The target is cob(I)alamin adenosyltransferase from Chryseobacterium.

Target sequence: MQPENFPYKSLHDYLDIIFKDITPTEIDIIKAKKTYWRNYNTLLKKNQRIKHKEVTIPLTKEQLELLSRKIENNYSVSQYVKSVILQHINNESASLSKKQDLTGIEQQLFLVTDYLESLLYQRRFVDNTQIGKLEQHILYLQQLLETQF

Starting minibinder: SPERRPRLKQESIALIKKIYELFRRWGRARGRDPELAAELMRRVDETMEELLAANRRVKRQRAIDEAEEAAEAAQ

Modelled complex:
């Protein structure tokens, strides 16, 4: 796997290009390998900085000890903290889905209410299939609620 | 408040579930037990009124939240 915009397919390809008309010494080859990997790693780090931003959170010794008591199954502190942050972000995204609430859950709630009113208007003519469809609406509402929380 | 609307929606969904259970029982009782069927439909009607009231609270809270969001955007 090569960083984006890296000009060589492989180390072997690079060495063939550099030494095309030259018989290299062992030292020449070692220097060329070092240059190849230096350029590769530099571009890889550049691409990583575009994709990710690391955050440092200072904790006191006491805070680390309390956190360590919660960690199970030999998780690292960093892995646990990241999982908690992601869990909170996912729950906050569900809470911040007010726009989706306006178009999703609330719309389905009112559509199911309209369906119920139609069943009550029919009363004795309601069949078991229509009652069964109500269960499907309820399951869908439950699914929407669970993705919001 | 963003926490009030989810709570109000859960109340409306609970009422819908209650109506479903009453309707299901009514479907089993009709044609066999006319007194039970009539009582179940009375409970459905009563619970439907509760649902309509709960839905009005959801609509009112949405209007409040939208007004608060508009006021915040104007600052």
């Amino acid at each position: 796997m090569q960083p984006e915009n890296f000009p060589y397919k492989s180390l072997h390809d690079y060495l063939d290009i550099i030494f095309k008309d030259i018989t290299p010494t062992e030292i020449d080859i070692i220097k060329a390998k070092k240059t190849y990997w230096r350029n590769y790693n530099t571009l890889l780090k550049k691409n990583q900085r575009i994709k990710h931003k690391e955050v440092t959170i200072p904790l006191t010794k006491e805070q680390l000890e309390l956190l360590s008591r919660k960690i199970e199954n030999n998780y690292s502190v960093s892995q646990y903290v990241k999982s908690v942050i992601l869990q909170h972000i996912n729950n906050e995204s569900a809470s911040l889905s007010k726009k989706q609430d306006l178009t999703g859950i609330e719309q389905q709630l009112f559509l199911v209410t309209d369906y119920l009113e139609s069943l009550l208007y029919q009363r004795r003519f309601v069949d078991n299939t229509q009652i069964g469809k109500l269960e499907q609406h309820i399951l869908y509402l439950q699914q929407l609620l669970e993705t919001q929380f | 408040s963003p926490e009030r609307r989810p709570r109000l929606k859960q109340e409306s969904i609970a009422l819908i579930k209650k109506i479903y259970e009453l309707f299901r029982r009514w479907g089993r009782a009709r044609g066999r037990d006319p007194e039970l069927a009539a009582e179940l439909m009375r409970r459905v009607d009563e619970t439907m009124e509760e649902l309509l009231a709960a839905n009005r609270r959801v609509k009112r809270q949405r209007a409040i939240d939208e007004a608060e969001e508009a006021a915040e955007a104007a600052q």

Every structure and binding effect described here is predicted by computation, not measured.

## Candidate 1

Lys9, in the binder's first helix, lies against the target's Ile105 and Glu106. What happens with methionine in its place?

Computed binding goes up sharply, and this design becomes the incumbent, the one to beat. Met9 keeps both neighbors and adds the target's Leu102. The lysine formed no salt bridge with Glu106, so an uncharged, flexible chain probably suits this largely greasy patch better.

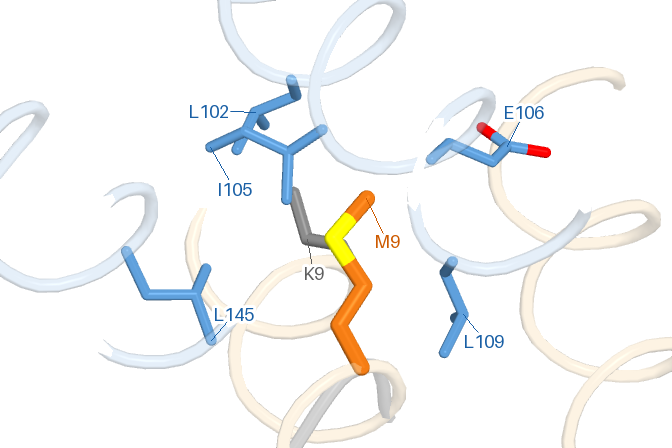
Methionine (orange) in place of Lys9 (gray, overlaid from the old binder), with the target's Leu102, Ile105 and Glu106 (blue). These views use one predicted model apiece and draw its polar contacts as dashes; only those that persist from model to model count as bonds in the text.

## Candidate 2

The binder's Glu21 forms a salt bridge with the target's Lys33. How does glutamine in place of Glu21 fare?

It ranks about level with the incumbent and is not kept. Gln21 has no lasting contact with the target, which suggests that the salt bridge contributes little.

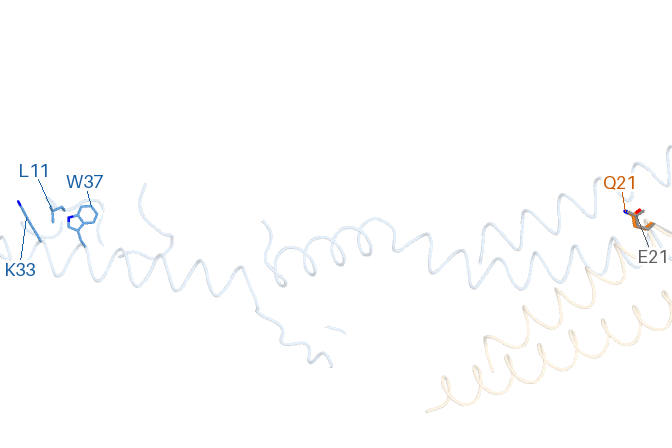
Glutamine in place of Glu21, with the target's Leu11, Lys33 and Trp37.

## Candidate 3

Three mutations come together in the first helix: phenylalanine in place of Ile13, leucine in place of Phe23 and valine in place of Arg24. On the target, Ile13 touches Leu141, Phe23 meets Leu119 and Leu120, and Arg24 hydrogen-bonds to His12. What is the combined effect?

The set is predicted to improve binding, and all three are carried forward. Phe13 spreads across the target's Ile138, Leu141, Gln142 and Leu145, Leu23 only grazes its surroundings, and Val24 rests against His12. The ring at 13 may cover a hydrophobic surface more fully, but the gain cannot be assigned to any one mutation.

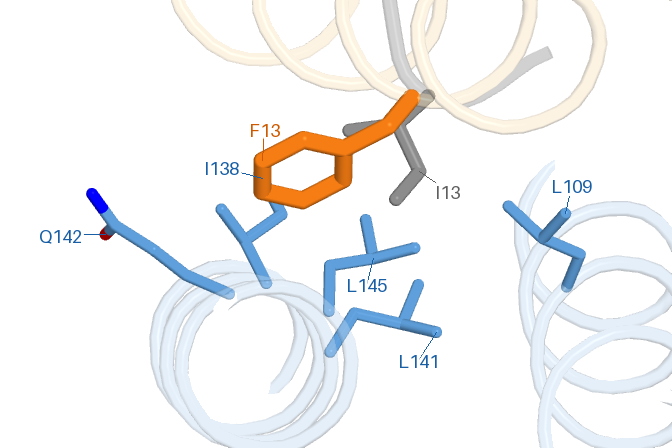
Phenylalanine in place of Ile13, with the target's Ile138, Leu141, Gln142 and Leu145.

## Candidate 4

In the new incumbent, Glu21 touches the target's Leu11 and Lys33 and hydrogen-bonds to its Trp37. What does aspartate in place of Glu21 do?

Computed binding hardly moves, so glutamate stays. The shorter acid forms a salt bridge with Lys33 but gives up the other partners. This part of the target seems indifferent to the exchange.

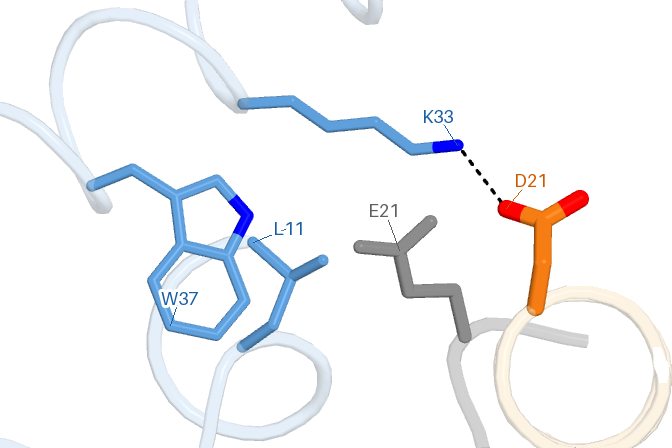
Aspartate in place of Glu21, with the target's Leu11, Lys33 and Trp37.

## Candidate 5

Arg30, in the loop between the binder's helices, hydrogen-bonds to the target's backbone at Arg124 and Val126. How does lysine in place of Arg30 compare?

The two rank about equally, and arginine is retained. Lys30 keeps only the bond to Val126. A long, positively charged donor that reaches this backbone appears to be enough.

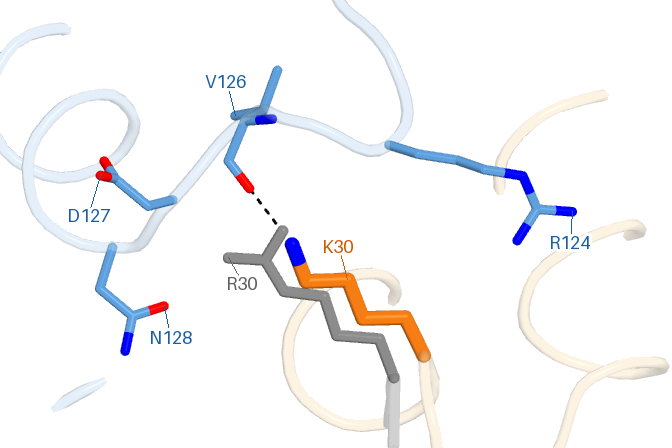
Lysine in place of Arg30, with the target's Arg124 and Val126.

## Candidate 6

This candidate has leucine in place of Glu21, tyrosine in place of Arg25 and, in the second helix, glutamine in place of Glu69. Glu21 meets the target's Leu11, Lys33 and Trp37. Arg25 touches the target's Ile29 and forms a salt bridge with its Glu26, while Glu69 pairs with its Lys99. Does computed binding shift?

It stays roughly where it was, and none of the mutations is adopted. Leu21 lies against the target's Ile29 and Lys33, Tyr25 meets Pro24 and Ile29, and Gln69 has no steady partner. Either the lost polar links matter little or the new packing offsets them.

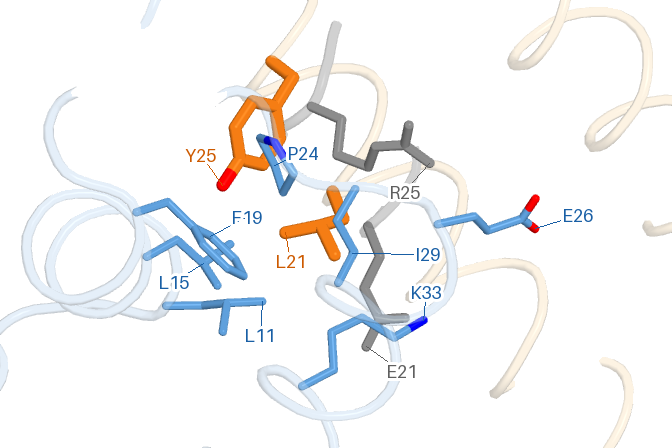
Leucine in place of Glu21 and tyrosine in place of Arg25, with the target's Pro24, Glu26, Ile29 and Lys33.

## Candidate 7

Pro2, ahead of the binder's first helix, just brushes the target's Asn74. What comes of glutamine in place of Pro2?

The ranking is essentially unchanged, and proline remains. Gln2 makes only glancing contact with the target's Lys98 and Leu102, so this end of the chain probably carries little of the interface.

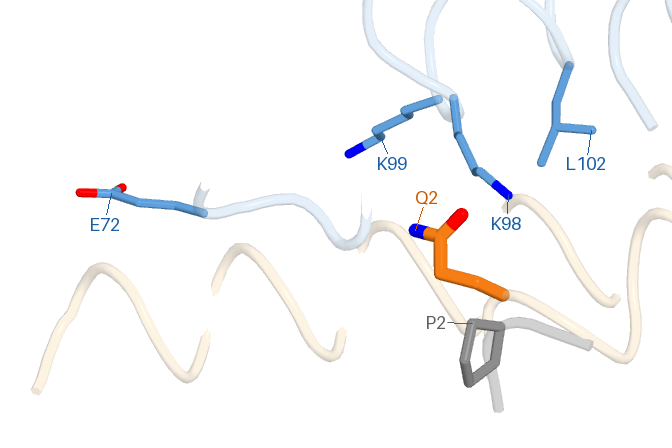
Glutamine in place of Pro2, with the target's Lys98 and Leu102.

## Candidate 8

Gly27, late in the binder's first helix, makes faint contact with the target's His12. What follows from leucine in place of Gly27?

This candidate ranks better and takes over as the incumbent. Leu27 reaches the target's Asp127 and Asn128, and the binder's Leu23 settles against Ile131, although a few contacts elsewhere lapse. Leucine plausibly fills space that glycine left empty, and it also favors a helix more strongly.

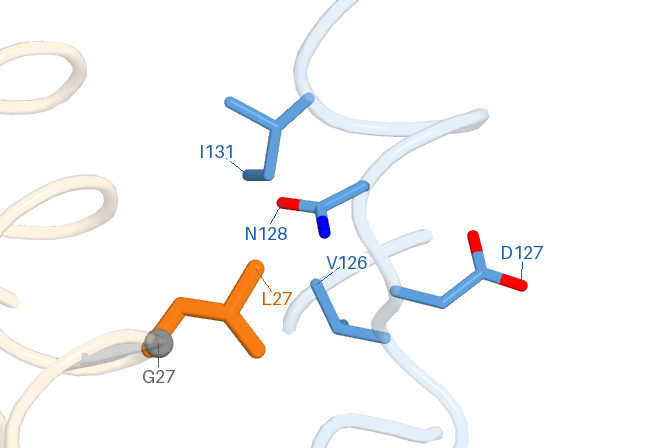
Leucine in place of Gly27, with the target's Asp127, Asn128 and Ile131.

## Candidate 9

In the binder's second helix, Val44 rests on the target's Leu120. What is the effect of tryptophan in place of Val44?

It is predicted to impair binding, so valine stays. Trp44 touches the target's Leu119 as well as Leu120, and other contacts appear, but the binder's Leu27 loses the target's Asp127. The large ring may crowd the site and shift its neighbors. More contact need not mean a better fit.

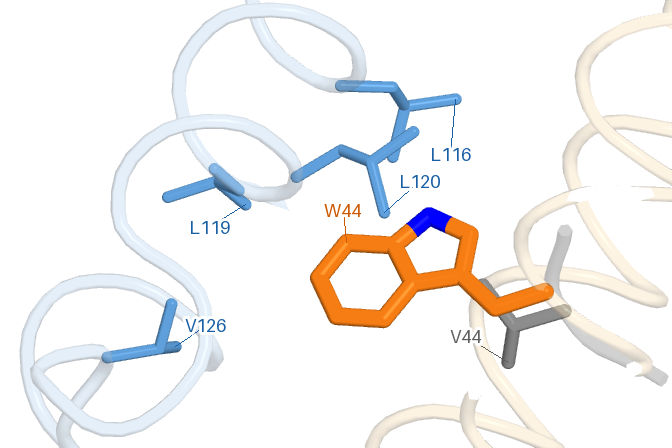
Tryptophan in place of Val44, with the target's Leu119 and Leu120.

## Candidate 10

The binder's Val24 now only skims the target's Ile131. What if arginine, the starting residue, returns in place of Val24?

Computed binding holds about steady, and valine is kept. Arg24 skims Ile131 just as lightly. This hints that the gain in candidate 3 owes more to its other mutations, though the background has since changed.

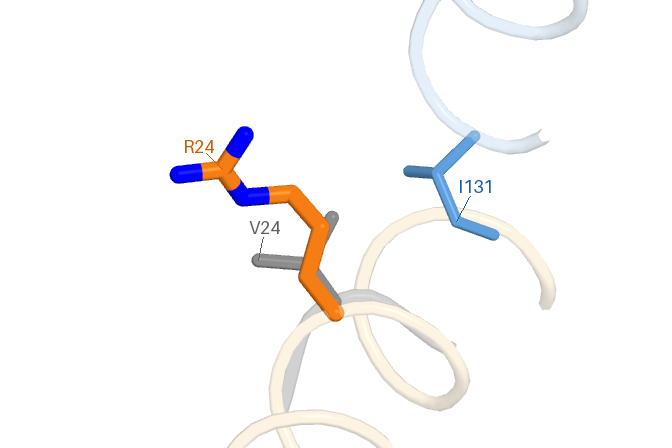
Arginine in place of Val24, with the target's Ile131.

## Candidate 11

Here the binder has phenylalanine in place of Lys17, glutamine in place of Tyr20 and phenylalanine in place of Arg30. Lys17 grazes the target's Ile138, Tyr20 nestles among its Ile131, Leu134, Glu135 and Ile138, and Arg30 hydrogen-bonds to its Val126 backbone. How does the trio rank?

It ranks far worse and is dropped. The binder can no longer be placed reliably, so the new contacts are unknown. Losing the ring at 20 or the donor at 30 could explain the fall, but this candidate cannot separate the three mutations.

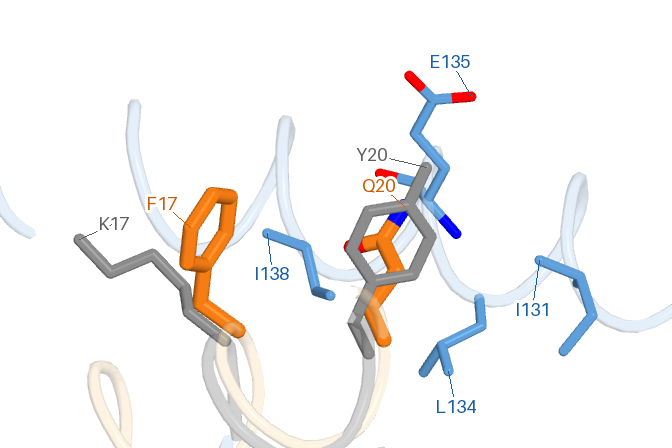
Glutamine in place of Tyr20 and phenylalanine in place of Lys17, laid onto the earlier pose, with the target's Ile131, Leu134, Glu135 and Ile138.

## Candidate 12

Arg62, in the binder's second helix, lies against the target's Glu106 and forms a salt bridge with it. What happens with histidine in place of Arg62?

No clear change is predicted, and the incumbent stands. His62 still touches Glu106 and now hydrogen-bonds to it, so a polar partner seems to serve about as well as a full charge.

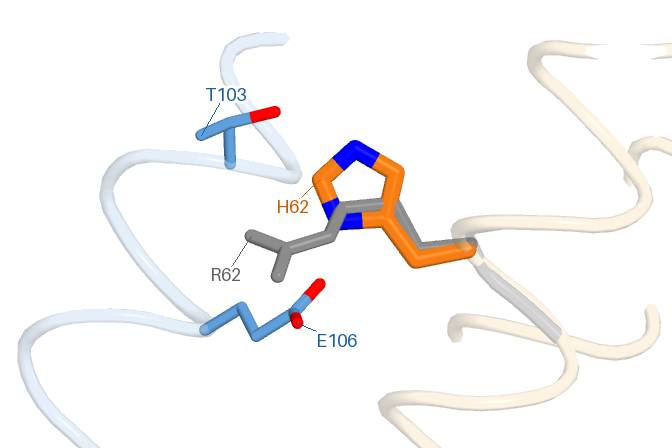
Histidine in place of Arg62 (overlaid from the old binder), with the target's Thr103 and Glu106.

## Candidate 13

A turn earlier, the binder's Val58 also touches the target's Glu106. Where does leucine in place of Val58 rank?

It comes out roughly even and is not carried forward. Leu58 extends to the target's Phe110, and the binder's Glu69 regains its salt bridge with Lys99. The contacts do not explain why these additions bring no gain.

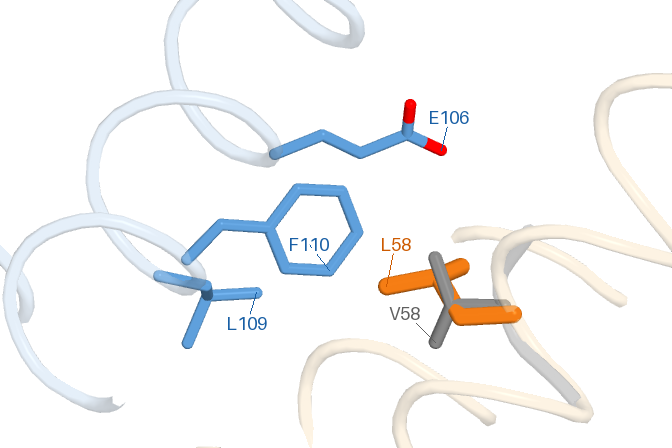
Leucine in place of Val58, with the target's Glu106 and Phe110.

## Candidate 14

The binder's Lys59 leans on the target's Phe110. What does alanine in place of Lys59 do to computed binding?

It makes little difference, and lysine remains. Ala59 scarcely reaches the target's Glu106 and Phe110, and the Glu69 salt bridge again returns. The lysine's long chain appears dispensable.

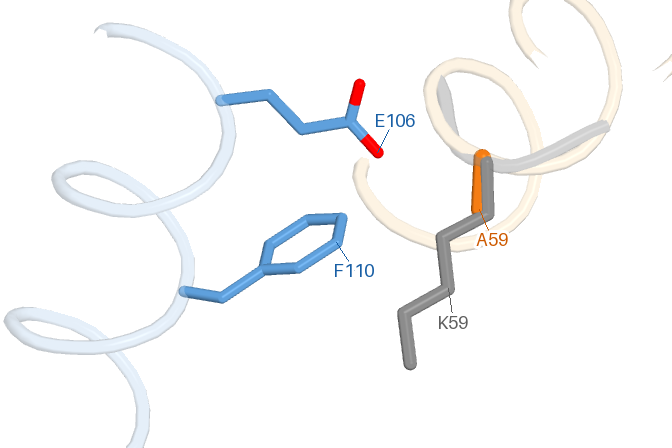
Alanine in place of Lys59 (overlaid from the old binder), with the target's Glu106 and Phe110.

## Candidate 15

The binder's Leu23 sits against the target's Ile131. How does methionine in place of Leu23 fare?

The ranking is much the same, so leucine stays. Met23 adds the target's Leu119 and Leu120, while the binder's Pro6 loses Leu102. This hydrophobic site seems to accept either nonpolar chain.

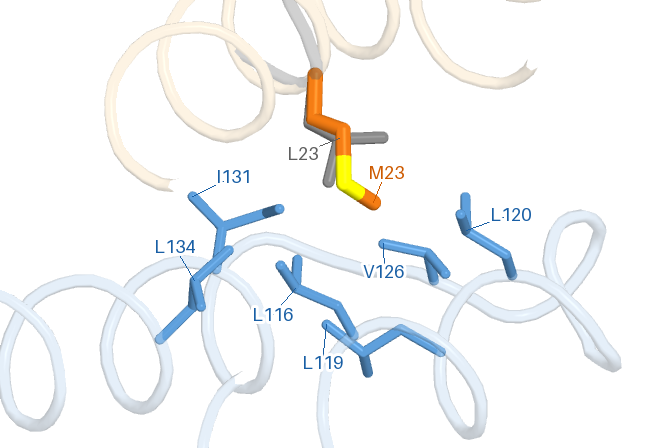
Methionine in place of Leu23 (overlaid from the old binder), with the target's Leu119, Leu120 and Ile131.

## Candidate 16

The binder's Tyr20 contacts the target's Ile131, Leu134, Glu135 and Ile138. What results from leucine in place of Tyr20, with nothing else changed?

Computed binding goes down steeply, and the mutation is discarded. No trustworthy model of the complex emerges. Leucine is hydrophobic too, so the site probably needs tyrosine's broad ring, and perhaps its hydroxyl, since Tyr20 hydrogen-bonds to Glu135 in the starting design. Losing this tyrosine could also account for candidate 11.

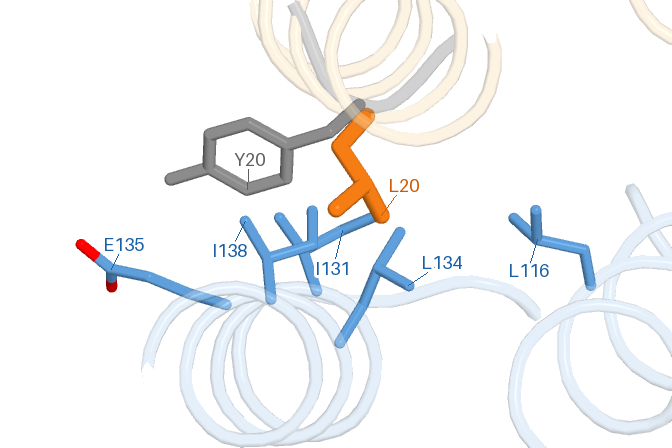
Leucine in place of Tyr20, laid onto the earlier pose, with the target's Ile131, Leu134, Glu135 and Ile138.

## Candidate 17

The second helix receives glutamate in place of Asp45, phenylalanine in place of Leu52 and proline in place of Lys59. Asp45 forms a salt bridge with the target's Arg123, Leu52 brushes its Thr113 and Glu117, and Lys59 touches its Phe110. What is the outcome?

The combination is predicted to impair binding severely and is left behind. The binder's position becomes too uncertain to read contacts. Alanine is tolerated at 59, so the missing lysine is an unlikely cause. Proline may disrupt the helix, though the other two mutations cannot be cleared.

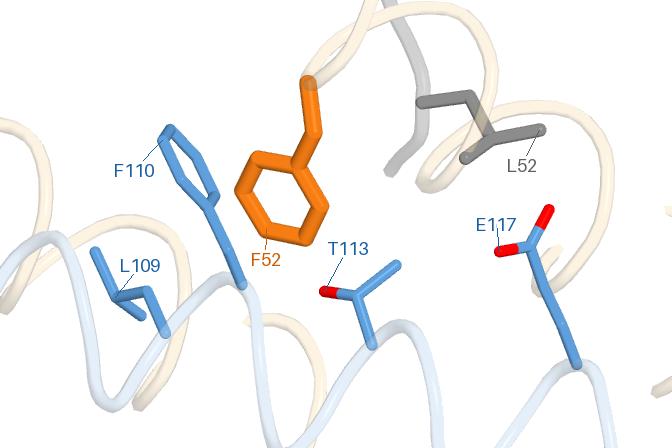
Phenylalanine in place of Leu52, laid onto the earlier pose, with the target's Thr113 and Glu117.

## Candidate 18

The binder's Val24 has only its slight contact with the target's Ile131. How does phenylalanine in place of Val24 compare?

The two are about tied, and valine remains. Phe24 is modelled against the target's His12, Leu15, Asp16, Phe19, Pro24 and Ile29. Contacts with this early stretch of the target come and go between candidates, so they may be incidental.

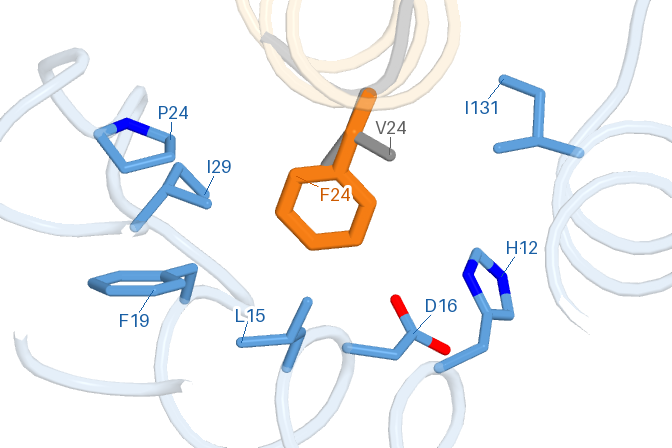
Phenylalanine in place of Val24 (overlaid from the old binder), with the target's His12, Leu15, Phe19 and Ile29.

## Candidate 19

The binder's Arg30 hydrogen-bonds to the backbone of the target's Val126. What happens with glycine in place of Arg30?

This candidate ranks much worse, with no dependable placement on the target, and arginine is kept. Lysine preserves both the bond and the ranking, whereas glycine, like the phenylalanine in candidate 11, has no side-chain donor. That bond probably anchors the loop, although glycine may also make the loop too flexible.

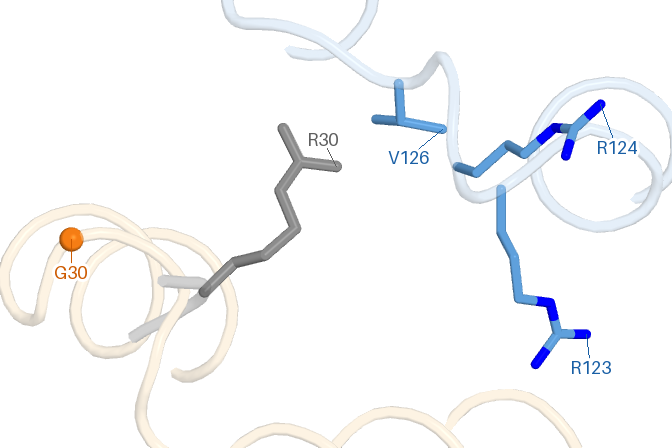
Glycine in place of Arg30, laid onto the earlier pose, with the target's Arg123, Arg124 and Val126.

## What the target wants

The best design is candidate 8, which carries Met9, Phe13, Leu23, Val24 and Leu27. It ranks far better than the start, and its interface is predicted with confidence.

Final sequence: SPERRPRLMQESFALIKKIYELLVRWLRARGRDPELAAELMRRVDETMEELLAANRRVKRQRAIDEAEEAAEAAQ

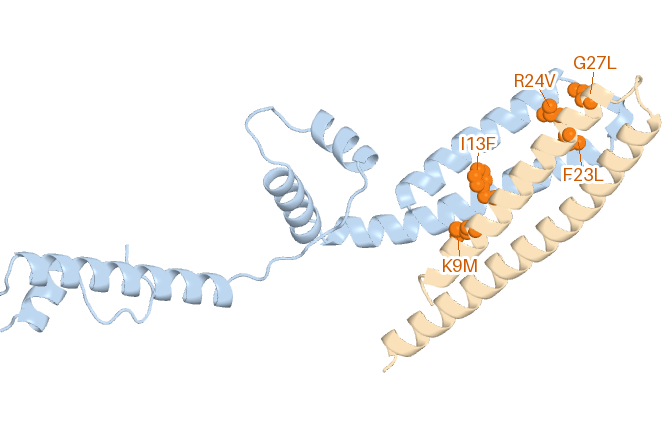
The final complex, with the target in pale blue, the binder in pale orange and the side chains that differ from the start as orange spheres.

The predictions favor two binder helices covering the largely hydrophobic surface from the target's Leu102 to Phe149. In the binder's first helix, they favor methionine over lysine at 9, facing the target's Leu102, Ile105 and Leu109, and tyrosine at 20, among its Ile131, Leu134 and Ile138. Leucine is preferred to glycine at 27, beside the target's Asp127 and Asn128. Phenylalanine at 13 fits well near the target's Leu141 and Leu145, though it is never tested alone, and 23 takes leucine or methionine.

Binder position 30 calls for a long donor, arginine or lysine, to reach the target's Val126 backbone. In the second helix, the compact valine suits 44, against the target's Leu120, while arginine or histidine at 62 can pair with its Glu106. Binder positions 2, 21, 24 and 58 tolerate the alternatives tried, and 59 accepts alanine.

The predictions argue against replacing the binder's Tyr20 with a smaller side chain, removing the donor at 30 or putting tryptophan at 44, and, less certainly, against proline within the second helix. Extra contacts with the target's early stretch bring no clear computed gain.